# Substitutions in a minibinder against UDP-2,3-diacylglucosamine hydrolase

The target was UDP-2,3-diacylglucosamine hydrolase from Francisellaceae.

Target sequence: MAHNKDIYLISDLHLNANHAEMADLFKKFLDSITSTQNQLFILGDFFDYWIGDNHRDDFYHKITNWLKEASDQGLEIFFMYGNRDFLIGRKFAKQSGVTLIKDPYYIDISKQKILFSHGDLFCTDDKSYQIYRKWIAYNPILRFIFRRLPLFIREYTARNVRKASYVKNRKNPNVDVTTKGIEKYRKDYDIIIHGHTHKMAVHIADNYTRYVLGDWFKDGNYIKISKNGEIMQVRALN

Starting binder, 67 residues: SREALIRLARILLRLAIFLLKEYKKKKKKADDDDDSGGSGGSYEDFYYFAVQLVAAAAMLLRAARRQ

Predicted complex (target, then binder):
């Protein structure tokens, strides 16, 4: 089936009120791509830390409204949660107009087989993280339970996670993806686009090409897939 | 059911213990390999998710008493 829209992909914006300039950059980017002719895929860790759809964060409400406005103007927005925003749920999807998608996400564009992922599932050398991801973060029963914890507990945890992450995560990069991890999900897909590692690059392997999205800590970046299948990585917005 | 709530609370506590043990291992490795920086910030999350698991278990046990 021929794909008739341009696709834009972003990841790891880690939006929070303490660095509002990146949200403003995102708004500018969002406005520049809002069209019935485009699709936006968000591949995880869009928010710095999401405590649940009943949060009381006015900054996150503002960003949710920006997504809703773009969606109402015809931009199709597909949202994959990552390890920082895995408590995203259906209320957020309704309020923002996004379509929630699973990780990994398989798509065919102009005869190309492309795999979208947040990328953390490929980091198989971090075995305890993979156990945590599978049995806790991506476990629907536990996600349901965590969303039901009193807000003050979730808010306390969020403050401490954000504080620790801001200092350590900026200096302690994530464990990289492994060939084994990639091949577990790649099947016959020869193009992989993912985030999580923040190591913006294009890796050409014998059997596939892997595009890595950067973070938005200092500047924006994205990947564009044109309707004819051409893939372009834009490494800086400024 | 009362029994289901107690059983689930026990599972959550075991997961919390797992996270705390793995947090300690990863922290020790990161401290020993301080030049590498390579364990990733998500292991710090293990501690805070363990706190949330304990809180959830306490709430389930309280609910089980009301059954």
């Amino acid at each position: 089936m021929a794909h008739n829209k341009d696709i834009y992909l972003i990841s790891d914006l880690h939006l929070n009120a303490n660095h509002a300039e990146m949200a403003d950059l995102f708004k500018k980017f969002l406005d520049s791509i809002t069209s019935t002719q485009n699709q936006l895929f968000i591949l995880g860790d869009f928010f710095d830390y999401w405590i649940g759809d009943n949060h009381r964060d006015d900054f996150y409400h503002k960003i949710t409204n920006w997504l809703k406005e773009a969606s109402d103007q015809g931009l199709e927005i597909f949202f994959m949660y990552g390890n920082r925003d895995f408590l995203i749920g259906r209320k957020f999807a309704k309020q923002s107009g996004v379509t929630l998608i699973k990780d990994p996400y398989y798509i065919d564009i102009s005869k190309q087989k492309i795999l979208f992922s947040h990328g953390d599932l490929f980091c198989t050398d971090d075995k305890s993280y993979q156990i945590y991801r599978k049995w806790i973060a991506y476990n629907p029963i536990l996600r349901f339970i965590f969303r039901r914890l009193p807000l003050f507990i979730r808010e306390y945890t969020a403050r401490n996670v954000r504080k620790a992450s801001y200092v350590k995560n900026r200096k302690n990069p994530n464990v990289d993806v492994t060939t084994k991890g990639i091949e577990k999900y790649r099947k016959d897909y020869d193009i992989i686009i993912h985030g999580h590692t923040h190591k913006m690059a294009v890796h050409i392997a014998d059997n596939y090409t892997r595009y890595v999205l950067g973070d938005w800590f200092k500047d924006g970046n994205y990947i564009k897939i044109s309707k004819n299948g051409e893939i372009m990585q834009v490494r800086a917005l400024n | 059911s009362r029994e289901a709530l107690i059983r689930l609370a026990r599972i959550l506590l075991r997961l919390a213990i797992f996270l705390l043990k793995e947090y300690k291992k990863k922290k020790k490795k990161a401290d020993d390999d301080d030049d590498s920086g390579g364990s990733g910030g998500s292991y710090e999350d293990f501690y805070y998710f363990a706190v949330q698991l304990v809180a959830a278990a306490a709430m389930l046990l309280r609910a089980a008493r009301r059954q």

All structures were predicted, and every outcome came from comparing those models rather than from measurement.

## Candidate 1: glutamate at 12, asparagine at 15

With glutamate in place of Leu12 and asparagine in place of Leu15, predicted binding was weaker than for the starting design. In the binder's first helix, Leu12 had grazed target Leu142 and Ile145, while Leu15 had rested on target Ile136. The replacements still reached target Leu142 and Ile136, but polar groups probably paid a price for shedding water against these hydrocarbon side chains. The starting design remained the parent, the best design so far.

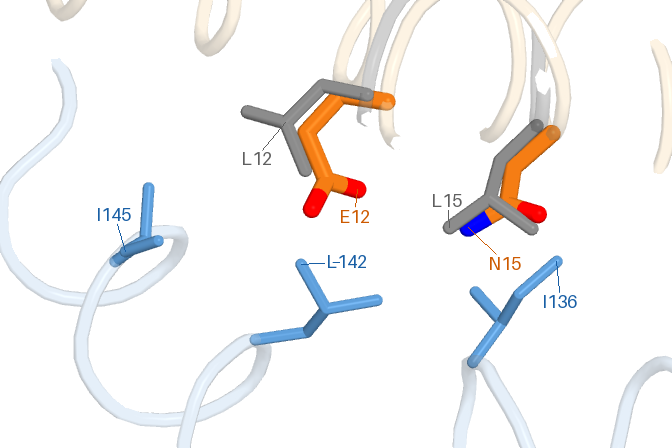
Asparagine in place of Leu15 and glutamate in place of Leu12, with old side chains gray, new ones orange, and target Ile136, Leu142 and Ile145 blue. Throughout, dashed lines are the polar contacts of just the one model drawn; some don't hold up in repeat predictions, and the text doesn't count them.

## Candidate 2: arginine at 12, isoleucine at 26

Arginine in place of Leu12, with isoleucine in place of Lys26, made a far poorer predicted binder. No reliable pose emerged, so the new contacts were unknown. Isoleucine could not have kept the salt bridge from Lys26 to target Asp126, and arginine put a charge where the parent faced target Leu142 and Ile145. Either could have been responsible, and neither was kept.

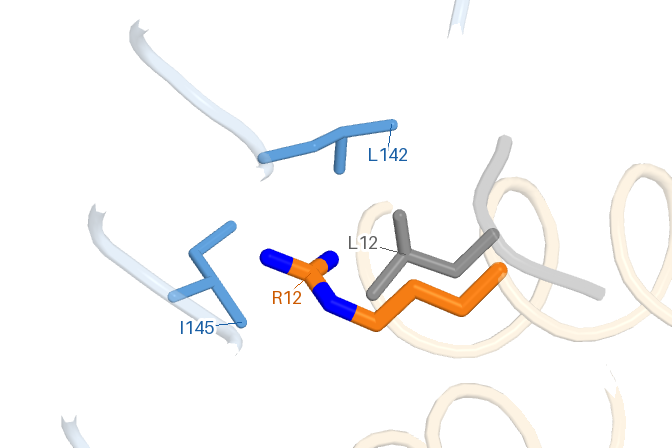
Arginine in place of Leu12, shown with target Leu142 and Ile145.

## Candidate 3: asparagine at 45, alanine at 46

The candidate carrying asparagine in place of Asp45 and alanine in place of Phe46 underperformed badly in silico and was dropped. Early in the binder's second helix, Asp45 had formed a salt bridge with target Arg84, which the neutral amide only brushed. Phe46 had lain against target Ser128 and Tyr132, whereas alanine found no lasting partner. A charge pair and aromatic packing disappeared together, so their costs could not be separated.

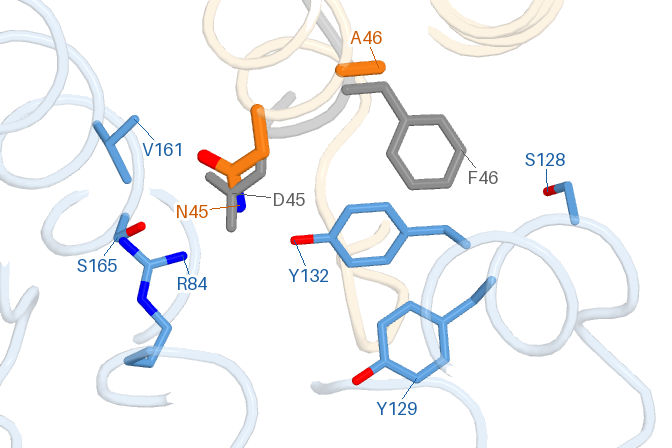
Asparagine in place of Asp45 and alanine in place of Phe46, with target residues including Arg84, Ser128 and Tyr132.

## Candidate 4: aspartate at 22, methionine at 53

Aspartate in place of Glu22 and methionine in place of Leu53 were together expected to hurt. Asp22 stayed against target Ser128 and added a hydrogen bond to it, as did binder Lys26. Met53 kept leucine's contact with target Phe146 and also reached target Ile136. These apparent gains did not explain the result, and the parent was retained.

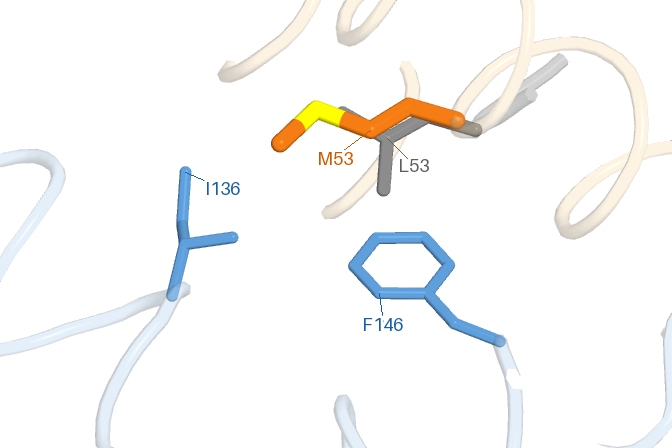
Methionine in place of Leu53, beside target Ile136 and Phe146.

## Candidate 5: proline at 36, histidine at 49

With proline in place of Ser36 and histidine in place of Phe49, predicted binding was stronger. In the loop between the binder's helices, Pro36 lightly touched target Lys171, where serine had lacked a steady partner. In the second helix, His49 kept phenylalanine's contacts with target Phe86 and Tyr132 but exchanged target Tyr49 for Phe146. Hydrogen bonds also appeared from binder Glu22 to target Ser128 and from the backbone of binder Gly41 to target Arg84.

A smaller ring capable of hydrogen bonding may have suited this aromatic pocket, though proline could also have helped by stiffening the loop. This candidate became the parent.

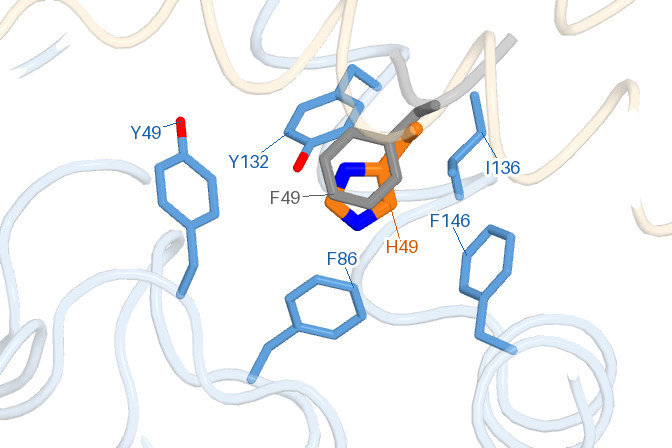
Histidine in place of binder Phe49, among target Tyr49, Phe86, Tyr132, Ile136 and Phe146.

## Candidate 6: tyrosine at 37, isoleucine at 44

Tyrosine in place of Gly37 and isoleucine in place of Glu44 left predicted binding about the same. Tyr37 lost glycine's faint contacts with the target loop around Lys171. Ile44 settled against target Val161, Ala164, Ser165 and Lys168, a helix that glutamate had only skimmed. That packing may have been offset by the loss of a backbone hydrogen bond between binder Gly41 and target Asn172. The parent stood.

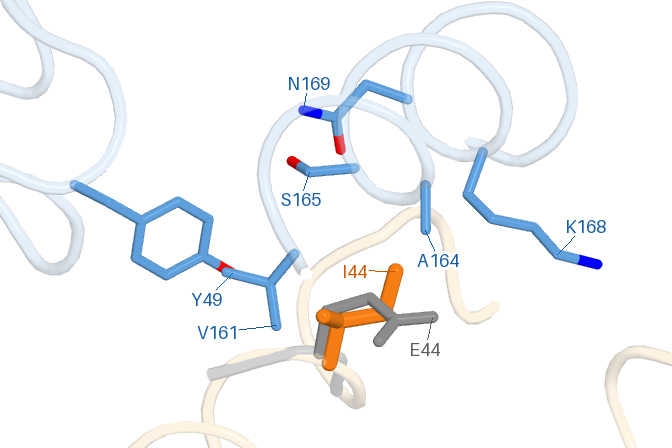
Isoleucine in place of Glu44, with target residues including Val161, Ala164, Ser165 and Lys168.

## Candidate 7: glutamine at 8, phenylalanine at 48

A design with glutamine in place of Leu8 and phenylalanine in place of Tyr48 roughly matched the parent in silico and was not adopted. Neither residue at binder position 8 held a steady target contact. Phe48 kept tyrosine's packing against target Tyr49, Thr157, Ala158 and Val161 and added target Ile51, suggesting that the hydroxyl was dispensable.

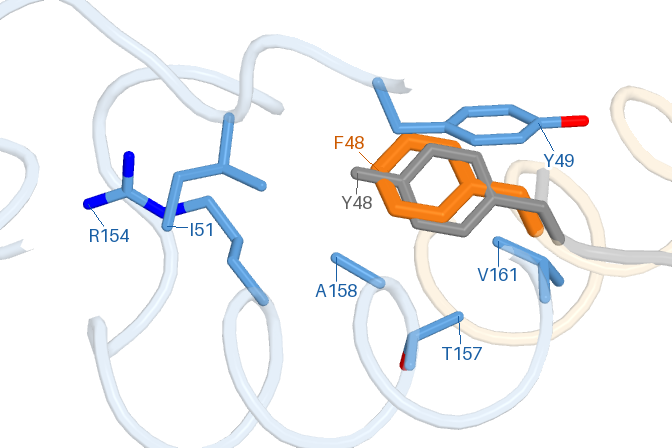
Phenylalanine in place of Tyr48, with target residues including Tyr49, Ile51, Thr157 and Val161.

## Candidate 8: histidine at 35, glutamine at 43

Histidine in place of Asp35, paired with glutamine in place of Tyr43, was expected neither to help nor to hurt. His35 lost aspartate's glancing contacts around target Asn172, while Gln43, like tyrosine, only skirted target Lys168 and Asn172. The binder's backbone in and beside the loop traded some hydrogen bonds for others, perhaps reflecting several comparable arrangements. Neither substitution went forward.

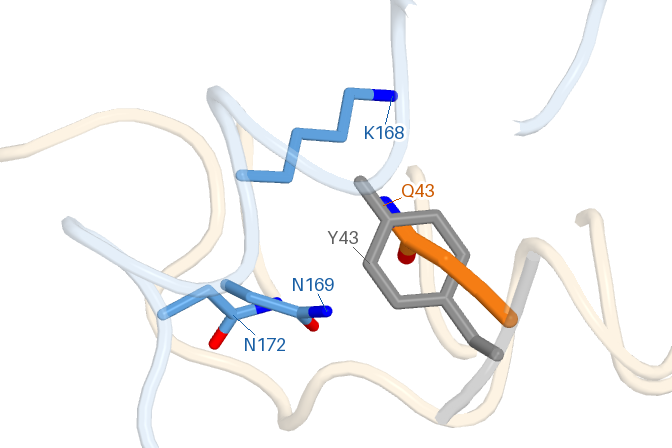
Glutamine in place of Tyr43, near target Lys168, Asn169 and Asn172.

## Candidate 9: leucine at 26, tyrosine at 53

Leucine in place of Lys26 and tyrosine in place of Leu53 weakened predicted binding sharply. Leu26 gave up the salt bridge to target Asp126 and made no stable contact in return. Tyr53 stayed on target Phe146 but met target Ile136 instead of Leu142. The missing charge, or a bulky ring with a hydroxyl in a hydrophobic patch, could have caused the decline. Both substitutions were discarded.

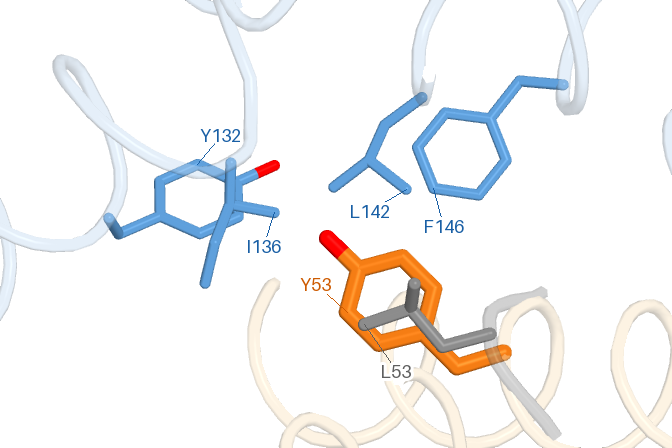
Tyrosine in place of Leu53, among target Tyr132, Ile136, Leu142 and Phe146.

## Candidate 10: asparagine at 36, glutamate at 46

Asparagine in place of Pro36, with glutamate in place of Phe46, gave a much poorer predicted binder. Asn36 lost proline's light touch on target Lys171. Phe46 had covered target Ser128, Tyr129 and Tyr132; glutamate hydrogen-bonded to that serine but brought its negative charge close to target Asp126. Lost packing and repulsion seemed the likeliest causes, although a loop effect could not be excluded. The parent was kept.

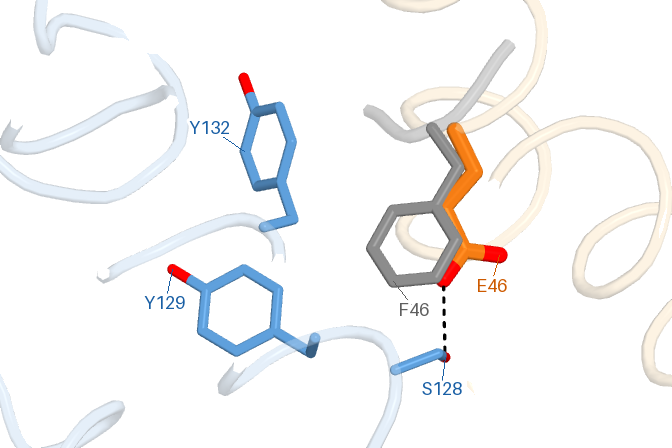
Glutamate in place of Phe46, beside target Ser128, Tyr129 and Tyr132.

## Candidate 11: proline at 44, glutamate at 55

With proline in place of Glu44 and glutamate in place of Ala55, predicted binding hardly changed. The pose shifted, and Pro44 leaned on target Ala164 where glutamate had made only slight contacts. Glu55 met target Ile153, as alanine had. Proline was probably tolerated because it lay in the first turn of the helix, where it breaks no helical hydrogen bond. The pair was set aside.

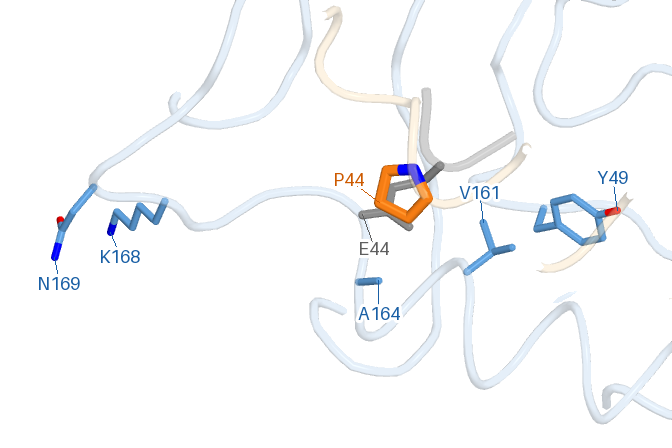
Proline in place of Glu44, with target residues including Val161, Ala164 and Lys168.

## Candidate 12: threonine at 39, phenylalanine at 49

The combination of threonine in place of Ser39 and phenylalanine in place of His49 underperformed the parent in silico. The binder shifted, and Thr39 lost serine's hydrogen bond to the backbone of target Asn172. Binder Phe49 returned to target Tyr49 and left target Phe146, and the hydrogen bonds gained in candidate 5 vanished. Since Pro36 was still present, this pointed to histidine as the useful part of that earlier pair, though the threonine clouded the comparison. The parent stayed unchanged.

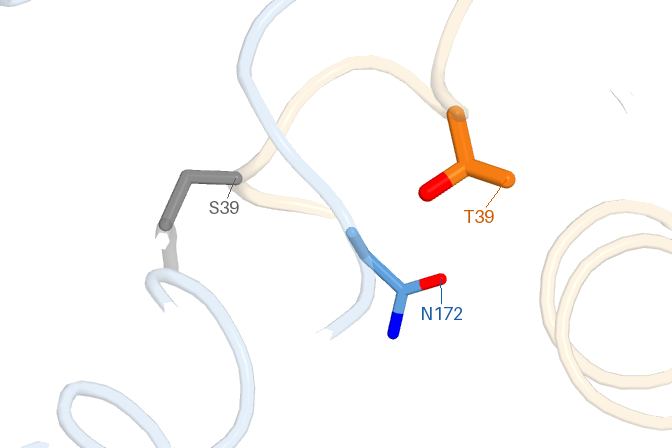
Threonine in place of Ser39 near target Asn172, with the old binder laid onto the new pose.

## Candidate 13: leucine at 52, phenylalanine at 60

The candidate with leucine in place of Gln52 and phenylalanine in place of Leu60 outperformed the parent in silico. Leu52 touched the same target residues as glutamine, Phe146 and Leu149, but offered them hydrocarbon instead of an amide. Farther along the second helix, Phe60 reached target Ile145, where leucine had made no lasting contact. Binder His49 also gained target Ile136, and binder Ala55 gained target Leu149.

Better coverage of this hydrophobic surface was a plausible explanation, although neither substitution was tested alone. Both were carried into the new parent.

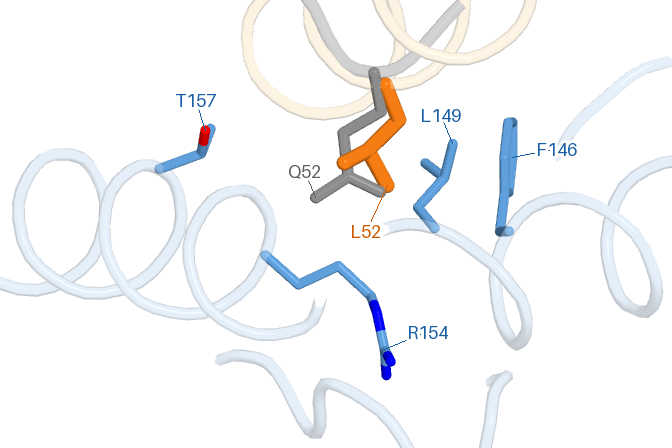
Leucine in place of Gln52, with target Phe146, Leu149, Arg154 and Thr157.

## Candidate 14: arginine at 26, alanine at 40

Arginine in place of Lys26 and alanine in place of Gly40 produced a comparable predicted binder, which did not replace the parent. Arg26 preserved the salt bridge to target Asp126, suggesting that either positive side chain could serve. Ala40 grazed only target Pro173, part of the loop that glycine had also just brushed.

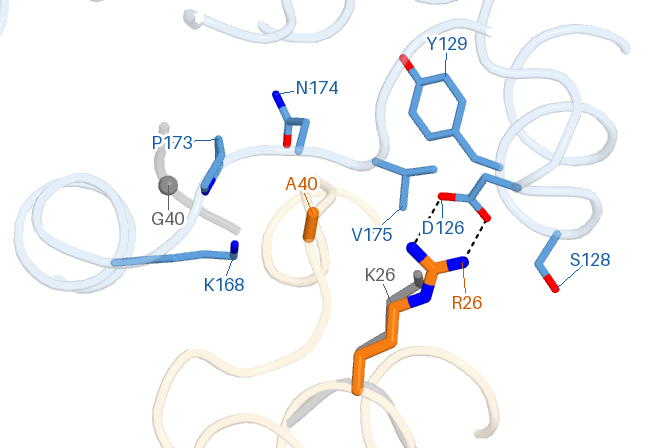
Alanine in place of Gly40 and arginine in place of Lys26, with target residues including Asp126 and Pro173 and the old binder laid onto the new pose.

## Candidate 15: arginine at 26 and 61

Arginine in place of both Lys26 and Leu61 made no clear difference to predicted binding. The salt bridge to target Asp126 again survived. Binder position 61 had no steady target contact before or after, which probably explained why it accepted a charge. The parent was retained.

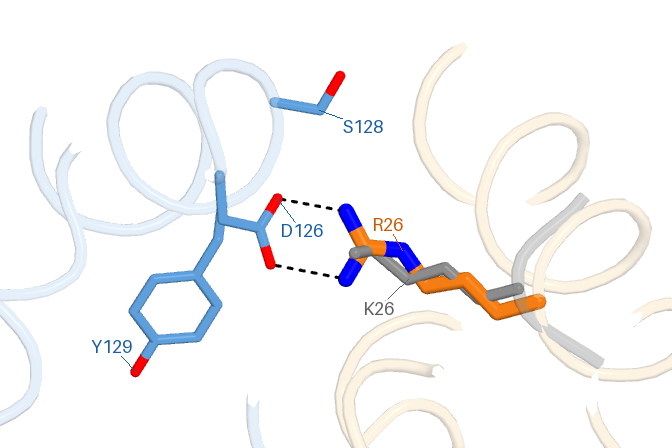
Arginine in place of Lys26, near target Asp126, Ser128 and Tyr129.

## Candidate 16: glycine at 39, aspartate at 41

With glycine in place of Ser39 and aspartate in place of Gly41, the design ran about level with the parent in silico. Binder position 39 remained at the fringe of the interface. Gly41 had bonded to the backbone of target Asn172, whereas Asp41 formed a salt bridge and a backbone hydrogen bond with target Arg84. Binder Ser42 lost its hydrogen bond to target Asn174, so gains and losses may have cancelled. The pair was not kept.

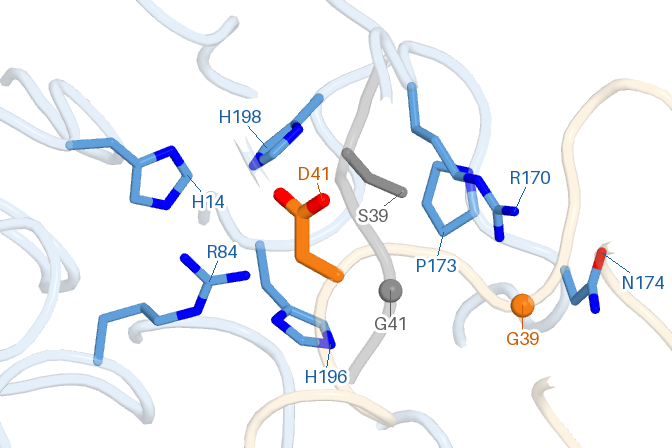
Aspartate in place of Gly41 and glycine in place of Ser39, with target residues including Arg84, Arg170 and Asn174.

## The resulting design and the target's preferences

Candidate 13 was the best overall, a far better predicted binder than the start, with a confidently modelled interface. It carried proline in place of Ser36, histidine in place of Phe49, leucine in place of Gln52 and phenylalanine in place of Leu60.

Final sequence: SREALIRLARILLRLAIFLLKEYKKKKKKADDDDDPGGSGGSYEDFYYHAVLLVAAAAMFLRAARRQ

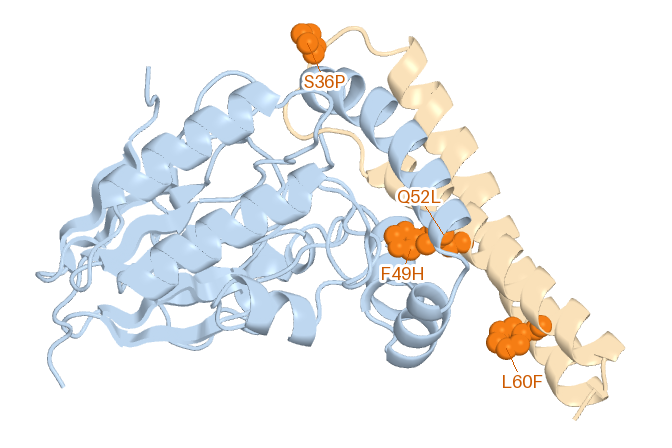
The whole final complex, with the target pale blue, the binder pale orange and side chains that differ from the start as orange spheres.

Because substitutions came in pairs, preferences at single positions were inferences. On the binder's second helix, the predictions favored a hydrophobic face, with Leu52, Leu53 and Phe60 covering target Leu142, Ile145, Phe146 and Leu149. They also favored rings: Phe46 against target Tyr129 and Tyr132, tyrosine or phenylalanine at 48 against target Tyr49 and Val161, and His49, which in the final model sat in the aromatic pocket and hydrogen-bonded to target Tyr132. On the first helix, Leu15 and Leu19 covered target Ile136. The favored designs also kept complementary charges, with lysine or arginine at binder position 26 for target Asp126, and binder Asp45 for target Arg84.

Much of the binder's loop, along with positions 8, 43, 44, 55 and 61, accepted changes without clear predicted benefit. The predictions argued against designs that put charged or polar residues at binder positions 12 and 15, gave up either salt bridge, replaced Leu53 with methionine or tyrosine, or removed the ring at 46, whether for a small side chain or for an acid close to target Asp126.